Mutating a minibinder against suppressor of cytokine signaling 3

The target is rat suppressor of cytokine signaling 3: MVTHSKFPAAGMSRPLDTSLRLKTFSSKSEYQLVVNAVRKLQESGFYWSAVTGGEANLLLSAEPAGTFLIRDSSDQRHFFTLSVETQSGTKNLRIQCEGGSFSLQSDPRSTQPVPRFDCVLKLVHHYMPPPGAPSFSLPPTEPSFEVQEQPPAQALPGGTPKRAYYIYSGGEKIPLVLSRPLSSNVATLQHLCRKTVNGHLDSYEKVTQLPGPIREFLDQYDAPL

The starting minibinder, and first working design, is: QLSARERNRAERAFEPDIINLAIFVAQGDDAGDIVIDLLGDMIEIFRAVGPTRRLRRQSRRTVRILRRAGREDLAREFLRELRRAAQ

This is the structural model for those sequences.
Amino acid sequence: MVTHSKFPAAGMSRPLDTSLRLKTFSSKSEYQLVVNAVRKLQESGFYWSAVTGGEANLLLSAEPAGTFLIRDSSDQRHFFTLSVETQSGTKNLRIQCEGGSFSLQSDPRSTQPVPRFDCVLKLVHHYMPPPGAPSFSLPPTEPSFEVQEQPPAQALPGGTPKRAYYIYSGGEKIPLVLSRPLSSNVATLQHLCRKTVNGHLDSYEKVTQLPGPIREFLDQYDAPL
Amino acid sequence: QLSARERNRAERAFEPDIINLAIFVAQGDDAGDIVIDLLGDMIEIFRAVGPTRRLRRQSRRTVRILRRAGREDLAREFLRELRRAAQ
Repeated sequence: MVTHSKFPAAGMSRPLDTSLRLKTFSSKSEYQLVVNAVRKLQESGFYWSAVTGGEANLLLSAEPAGTFLIRDSSDQRHFFTLSVETQSGTKNLRIQCEGGSFSLQSDPRSTQPVPRFDCVLKLVHHYMPPPGAPSFSLPPTEPSFEVQEQPPAQALPGGTPKRAYYIYSGGEKIPLVLSRPLSSNVATLQHLCRKTVNGHLDSYEKVTQLPGPIREFLDQYDAPL
Repeated sequence: QLSARERNRAERAFEPDIINLAIFVAQGDDAGDIVIDLLGDMIEIFRAVGPTRRLRRQSRRTVRILRRAGREDLAREFLRELRRAAQ
């Protein structure tokens, strides 16, 4: 039905059509941040929305270690959870949403700064190893239920070695490595091309020469994954 | 057509929308696009579930929030769309 209405039509372009629509938000900034995150996650192919922690565990238990997905958090304090299969089973890591940015929940006793991102996709990319690069292997230090960053080897952008991250649980140090997303749908060819271009932006000096609609399409999803 | 479970889930979303509306409408023009989106979501819940006693009560609460914020224009448009949705 075509209506002349000030308000959006049902089911079309809804900002929040997941379990997140049941949550209340503390501010306009938080709401907009989550809406933007959902839009990008829905295109990512690894957003499983209202899949529960139990369902995520079942899905991931059949997958190799390093397989991951993003889902809505069931608890009141978080919007998203990163579920990842590890050598010790599926782990569920809450994604903090504070001050206009996202981070993985970390040990509050740690003095190490936690990486923060304005986009959940950039957060995920940060914890993925580069293609063909070995992951760091460092011994565990203390138990933790949250991600603990090893002392940083901070360097210039693009040249910095990736840090090794670990989950500490029950006296066990489990590597946190995001190898491969568990896909919930098939990406369009256009979206696959966009991911490829975003992965090679420093190689595409002529992006500004692209037609405006194509540049807008690239800007809508600015991650290589 | 929504199942009974789906209708119940949709109806439960109306209350969070009202709470978020109250927060955002107080922020004036800075949140105007979000207010429009929230009202649209409420209208679609009303269309999907139908004019239950609870949703009629909550719709009146929504109108009061808009009027207290000086948004009679939105209150009237919201009511117009609800009347359409009830048909």

All structures and effects on binding described here are computed predictions, not measurements.

Q: How would you characterise the impact of P16E, Q27E and E77Y on the bound state?

A: It is predicted to be destabilised. In the working design, binder Pro16 rests on target Leu22, Gln27 grazes target Lys28, and Glu77 lies against target Phe7. The variant has no reliable bound arrangement. A charge beside nonpolar Leu22 may be unwelcome, but any of the three mutations could be responsible.

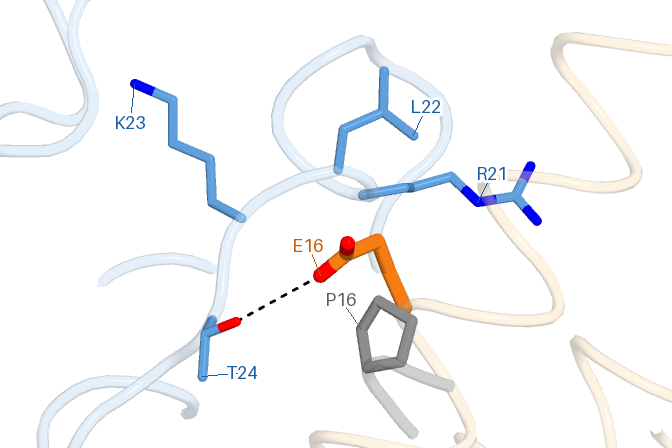
P16E near target Arg21, Leu22, Lys23 and Thr24, with the old side chain gray, the new one orange and target residues blue. Here and below, any dashes link polar atoms that lie close in one sampled model; the text follows the consensus of the predictions, so the two can differ.

Q: What verdict would you give N20R, D37F and D41E for binding the target?

A: Unfavourable; predicted binding goes down. Binder Asn20 hydrogen-bonds to the backbone of target Lys23 and Phe25, Asp41 forms salt bridges with target Arg14 and Arg21, and Asp37 makes only glancing contact. The variant cannot be placed with confidence. Longer side chains at 20 and 41 may overshoot their partners, even though glutamate keeps the negative charge.

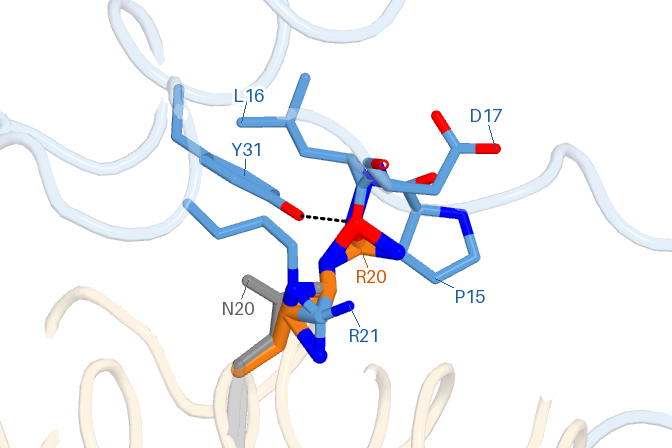
N20R, with the working design overlaid on the variant's pose, near target Pro15, Leu16, Asp17, Arg21 and Tyr31.

Q: Claim: the variant with P16Y, N20Y and E44Q binds better than the working design. Agree or disagree?

A: Disagree; it is predicted to bind worse. It replaces binder Asn20, along with Pro16 against target Leu22 and Glu44 against target Ala10, and no dependable pose emerges. Tyrosine probably cannot reproduce the small amide's backbone hydrogen bonds, though that effect is not isolated.

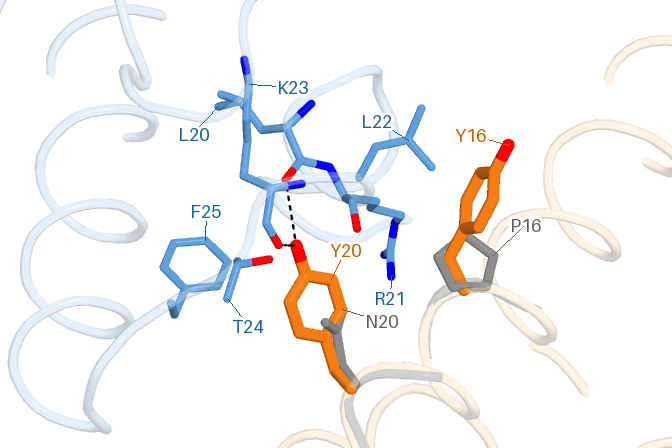
N20Y and P16Y, with the working design overlaid on the variant's pose, beside target Leu20 through Phe25.

Q: Is the variant with D30E, G32D and I36L predicted to be the better binder here?

A: No, it is predicted to be comparable. Binder residue 30 still hydrogen-bonds to target Lys28 through its own backbone, residue 32 still has no steady partner, and Leu36 covers target Phe7 as isoleucine does. A new salt bridge from binder Asp33 to target Lys28 brings no net gain, and the starting sequence remains the working design.

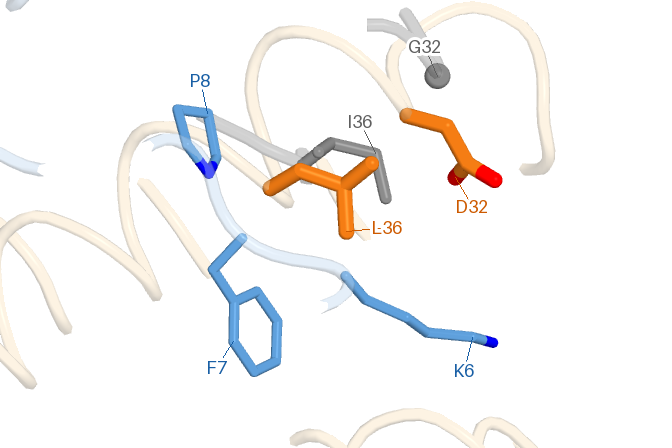
I36L and G32D, shown with target Lys6, Phe7 and Pro8.

Q: How would you characterise the impact of D41F on the bound state?

A: The modelled bound state is destabilised. Binder Asp41, on helix 2, pairs with target Arg14 and Arg21, whereas phenylalanine cannot form salt bridges, and the variant's placement is uncertain. Because this mutation stands alone, it suggests that the arginines favour a compact, negative partner over a large hydrophobic ring.

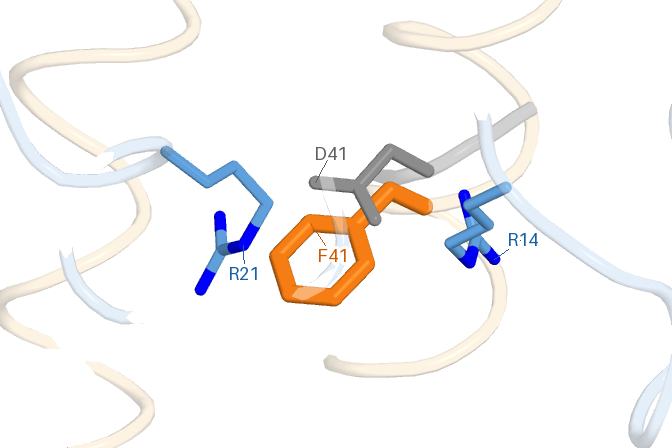
D41F beside target Arg14 and Arg21.

Q: What verdict would you give I19L, N20A and I34W for binding the target?

A: Unfavourable; binding is expected to fall. Binder Ile19 and Asn20 lie against target Thr24, while Ile34 fits against target Lys28 and Tyr31. Alanine lacks the amide that bonds to the target backbone, and tryptophan may be too bulky at 34. With no trustworthy pose for the variant, both explanations are tentative.

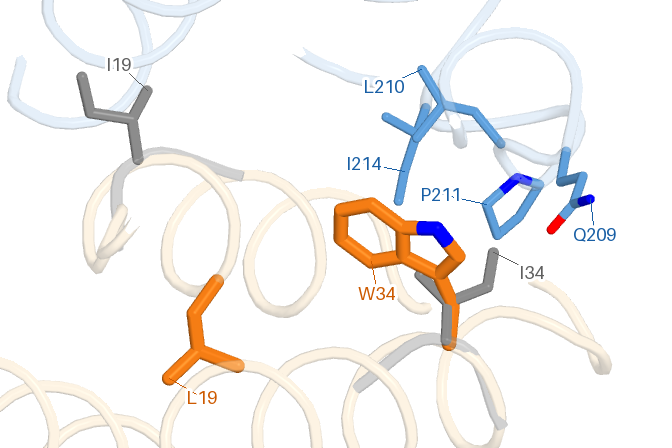
I34W and I19L, with the working design overlaid on the variant's pose, near target Gln209, Leu210, Pro211 and Ile214.

Q: Claim: the F24H variant is a better binder than the working design. Agree or disagree?

A: Disagree; its computed binding is worse. Binder Phe24, on helix 1, nestles against target Ser27, Lys28 and Tyr31, and the histidine variant finds no convincing fit. Histidine is also aromatic but is smaller and more polar, so this patch probably needs the broader nonpolar face of phenylalanine.

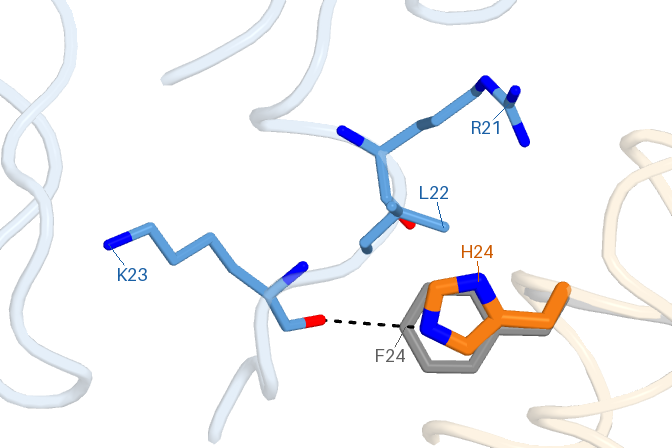
F24H, with the working design overlaid on the variant's pose, near target Arg21, Leu22 and Lys23.

Q: Is the variant with I36Y, E44L and E77I predicted to be the better binder here?

A: No, it is predicted to be worse. Binder Ile36 on helix 2 and Glu77 on helix 4 both meet target Phe7, while Glu44 touches target Ala10. The variant's contacts cannot be assigned reliably. Tyrosine might crowd Phe7, and removing two acids could lessen attraction to this positively charged stretch of the target.

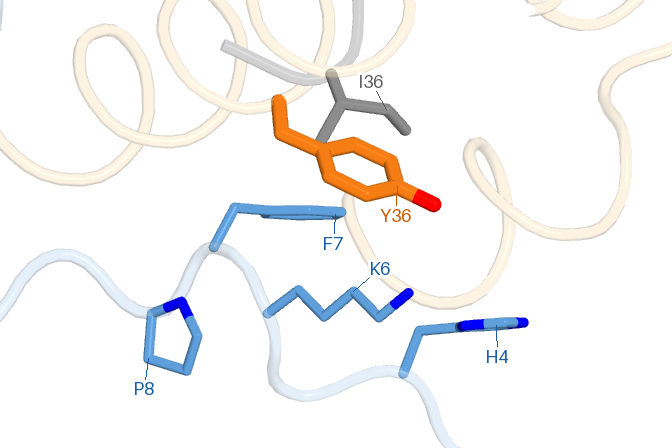
I36Y near target His4, Lys6, Phe7 and Pro8.

Q: How would you characterise the impact of I19T, A31E and L39W on the bound state?

A: It is destabilised in the prediction. Binder Ile19 sits on target Thr24, Ala31 in a loop brushes target Lys28, and Leu39 presses against target Phe7. The variant has no well-defined docking position. Less nonpolar surface at 19 or excess bulk at 39 could explain this, but the three effects cannot be separated.

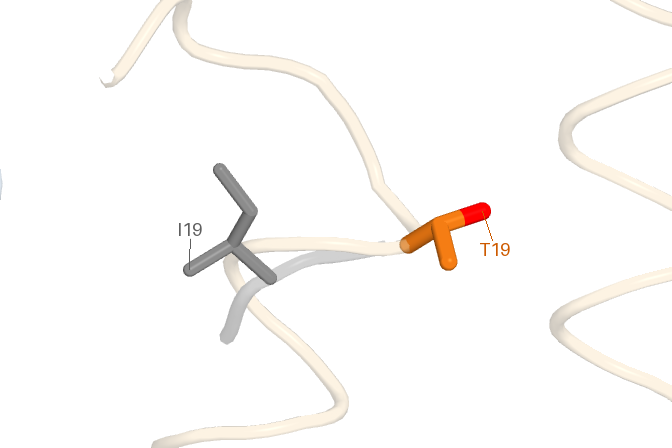
I19T, with the working design overlaid on the variant's pose.

Q: What verdict would you give P16I, D17Q and I36L for binding the target?

A: Strongly favourable; predicted binding goes up by a large margin, and this becomes the working design. Binder Ile16 reaches target Lys23 as well as Leu22. Gln17 hydrogen-bonds to the backbone of target Arg21, where Asp17 has no steady contact. Leu36 stays on target Phe7, and binder Arg9 now meets Leu22.

Replacing proline may also steady helix 1. Since I36L appears in an earlier neutral variant, the mutations at 16 and 17 are the likelier contributors, although neither is tested alone.

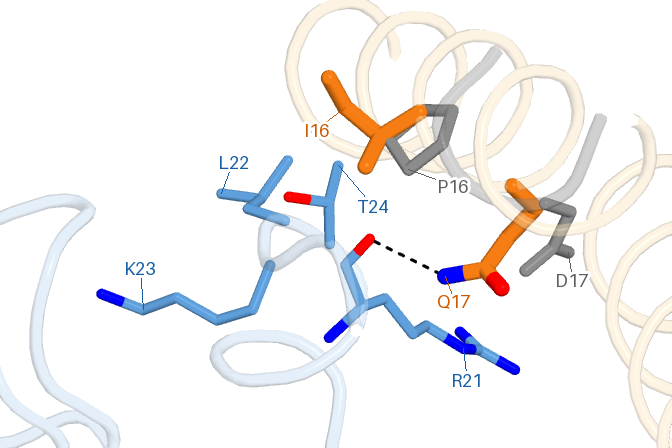
P16I and D17Q beside target Arg21, Leu22, Lys23 and Thr24.

Q: Claim: the variant with D41Q, E44F and E77I binds better than the working design. Agree or disagree?

A: Disagree; modelled binding is weaker. Binder residue 41 trades its salt bridge with target Arg21 for contact with target Pro15 and Leu16 and a hydrogen bond to Tyr31. Binder Phe44 leans on Arg21, which Glu44 only skims, while Ile77 keeps just a light touch on target Phe7.

The binder shifts. Despite new contacts elsewhere, its Ile19 leaves target Thr24, and its Ile43 and Leu74 leave Phe7. The gains apparently do not repay these losses.

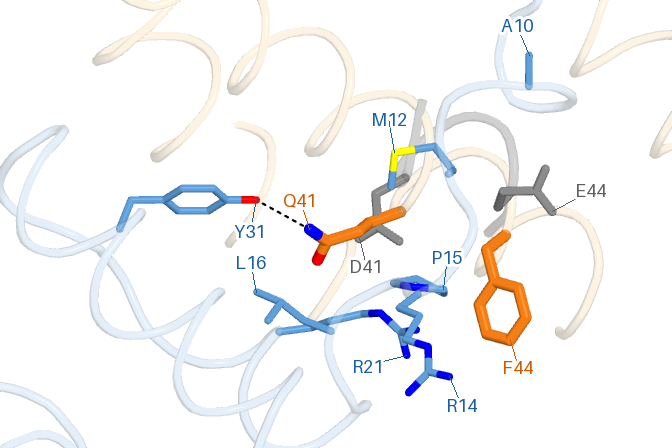
D41Q and E44F near target Ala10, Arg14, Pro15, Leu16, Arg21 and Tyr31.

Q: Is the I45D variant predicted to be the better binder here?

A: Yes, it is predicted to be better, and it becomes the working design. Binder Ile45 merely rests against target Arg21, whereas Asp45 forms salt bridges with both Arg14 and Arg21. A second acid one helical turn from binder Asp41 plausibly complements this positive patch. Elsewhere, binder Gln27 engages target Ser27 and Lys28, while binder Arg9 and Leu74 lose their contacts with target Leu22 and Phe7, respectively.

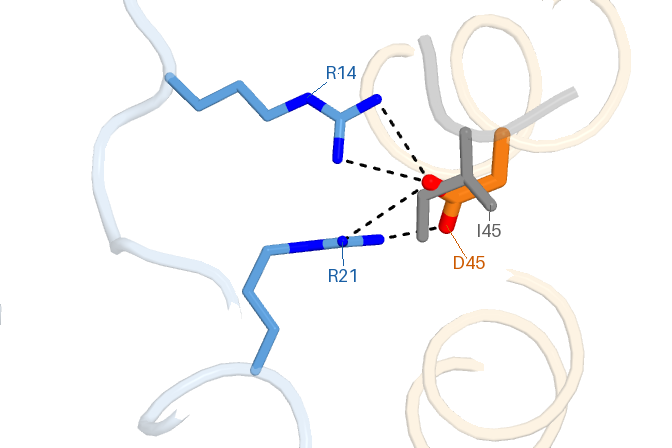
I45D beside target Arg14 and Arg21.

Q: How would you characterise the impact of A10L, I23T and Q27E on the bound state?

A: It is predicted to be stabilised, and all three mutations join the working design. Binder Glu27 keeps glutamine's contact with target Ser27 and its hydrogen bond to the Lys28 backbone, and now also lies against Lys28, whose charge may suit an acid. Binder Leu10 newly grazes target Thr18 and Arg21, Thr23 is as peripheral as Ile23, and Asp41 gains packing against Arg21. Q27E is also present in the first variant, which fares worse, and cannot be given sole credit here.

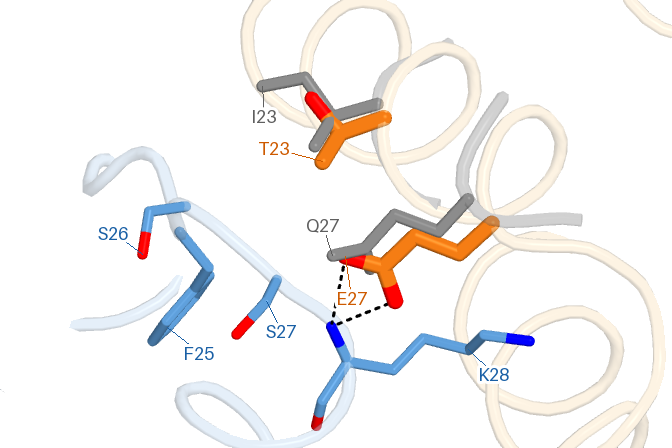
Q27E and I23T beside target Phe25, Ser26, Ser27 and Lys28.

Q: What verdict would you give D37E for binding the target?

A: Neutral; predicted binding is flat, and the mutation is not kept. Binder Asp37 hardly reaches target Pro8, while the longer Glu37 meets target Pro15 and hydrogen-bonds to Tyr31. However, binder Arg12 and Asp41 lose their packing against target Leu22 and Arg21, respectively, which may cancel the benefit.

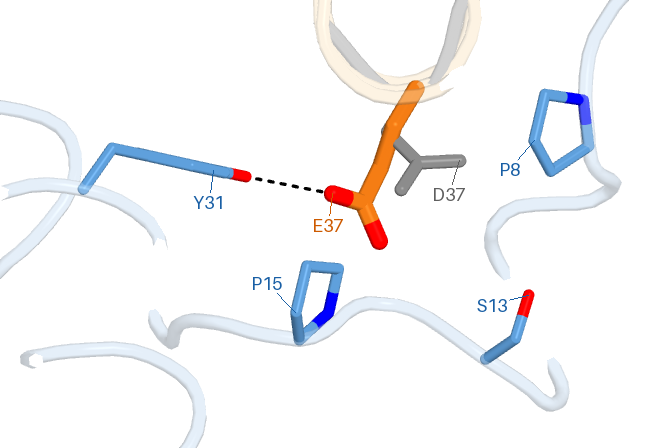
D37E near target Pro8, Ser13, Pro15 and Tyr31.

The best design overall carries A10L, P16I, D17Q, I23T, Q27E, I36L and I45D, and is predicted to bind far better than the start, with a confidently modelled interface: QLSARERNRLERAFEIQIINLATFVAEGDDAGDIVLDLLGDMIEDFRAVGPTRRLRRQSRRTVRILRRAGREDLAREFLRELRRAAQ

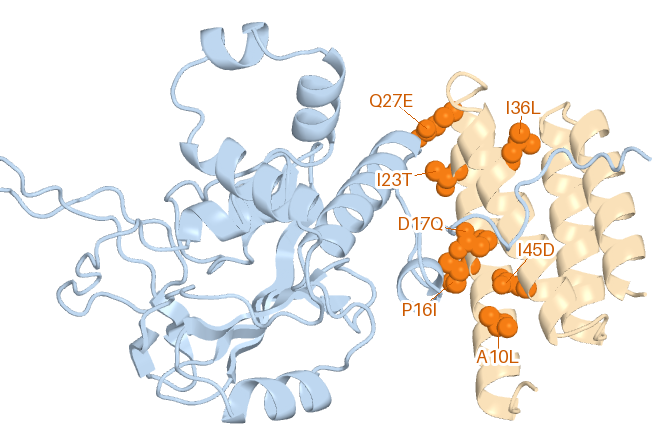
The final complex, with the target pale blue, the binder pale orange and side chains that differ from the start as orange spheres.

Along target Arg21 through Tyr31, the predictions favour a binder that combines nonpolar packing with hydrogen bonds to the target backbone. Binder Ile16, Ile19, Phe24 and Ile34 supply the packing, and Gln17, Asn20 and Glu27 the hydrogen bonds. Around target Phe7, they favour the binder's aliphatic Leu36, Leu39 and Ile43, bordered by Glu77 and Glu81. Opposite the target's positive charges they favour acids, above all binder Asp41 and Asp45 at Arg14 and Arg21, with binder Asp30 at Lys28 and Asp73 at Lys6.

The clearest things to avoid in the binder are a hydrophobic ring at 41 and a smaller, polar ring at 24. Replacing Asn20 or Glu77, or placing bulky aromatics at 34, 36 or 39, also accompanies weaker predicted binding, though only in variants with several mutations.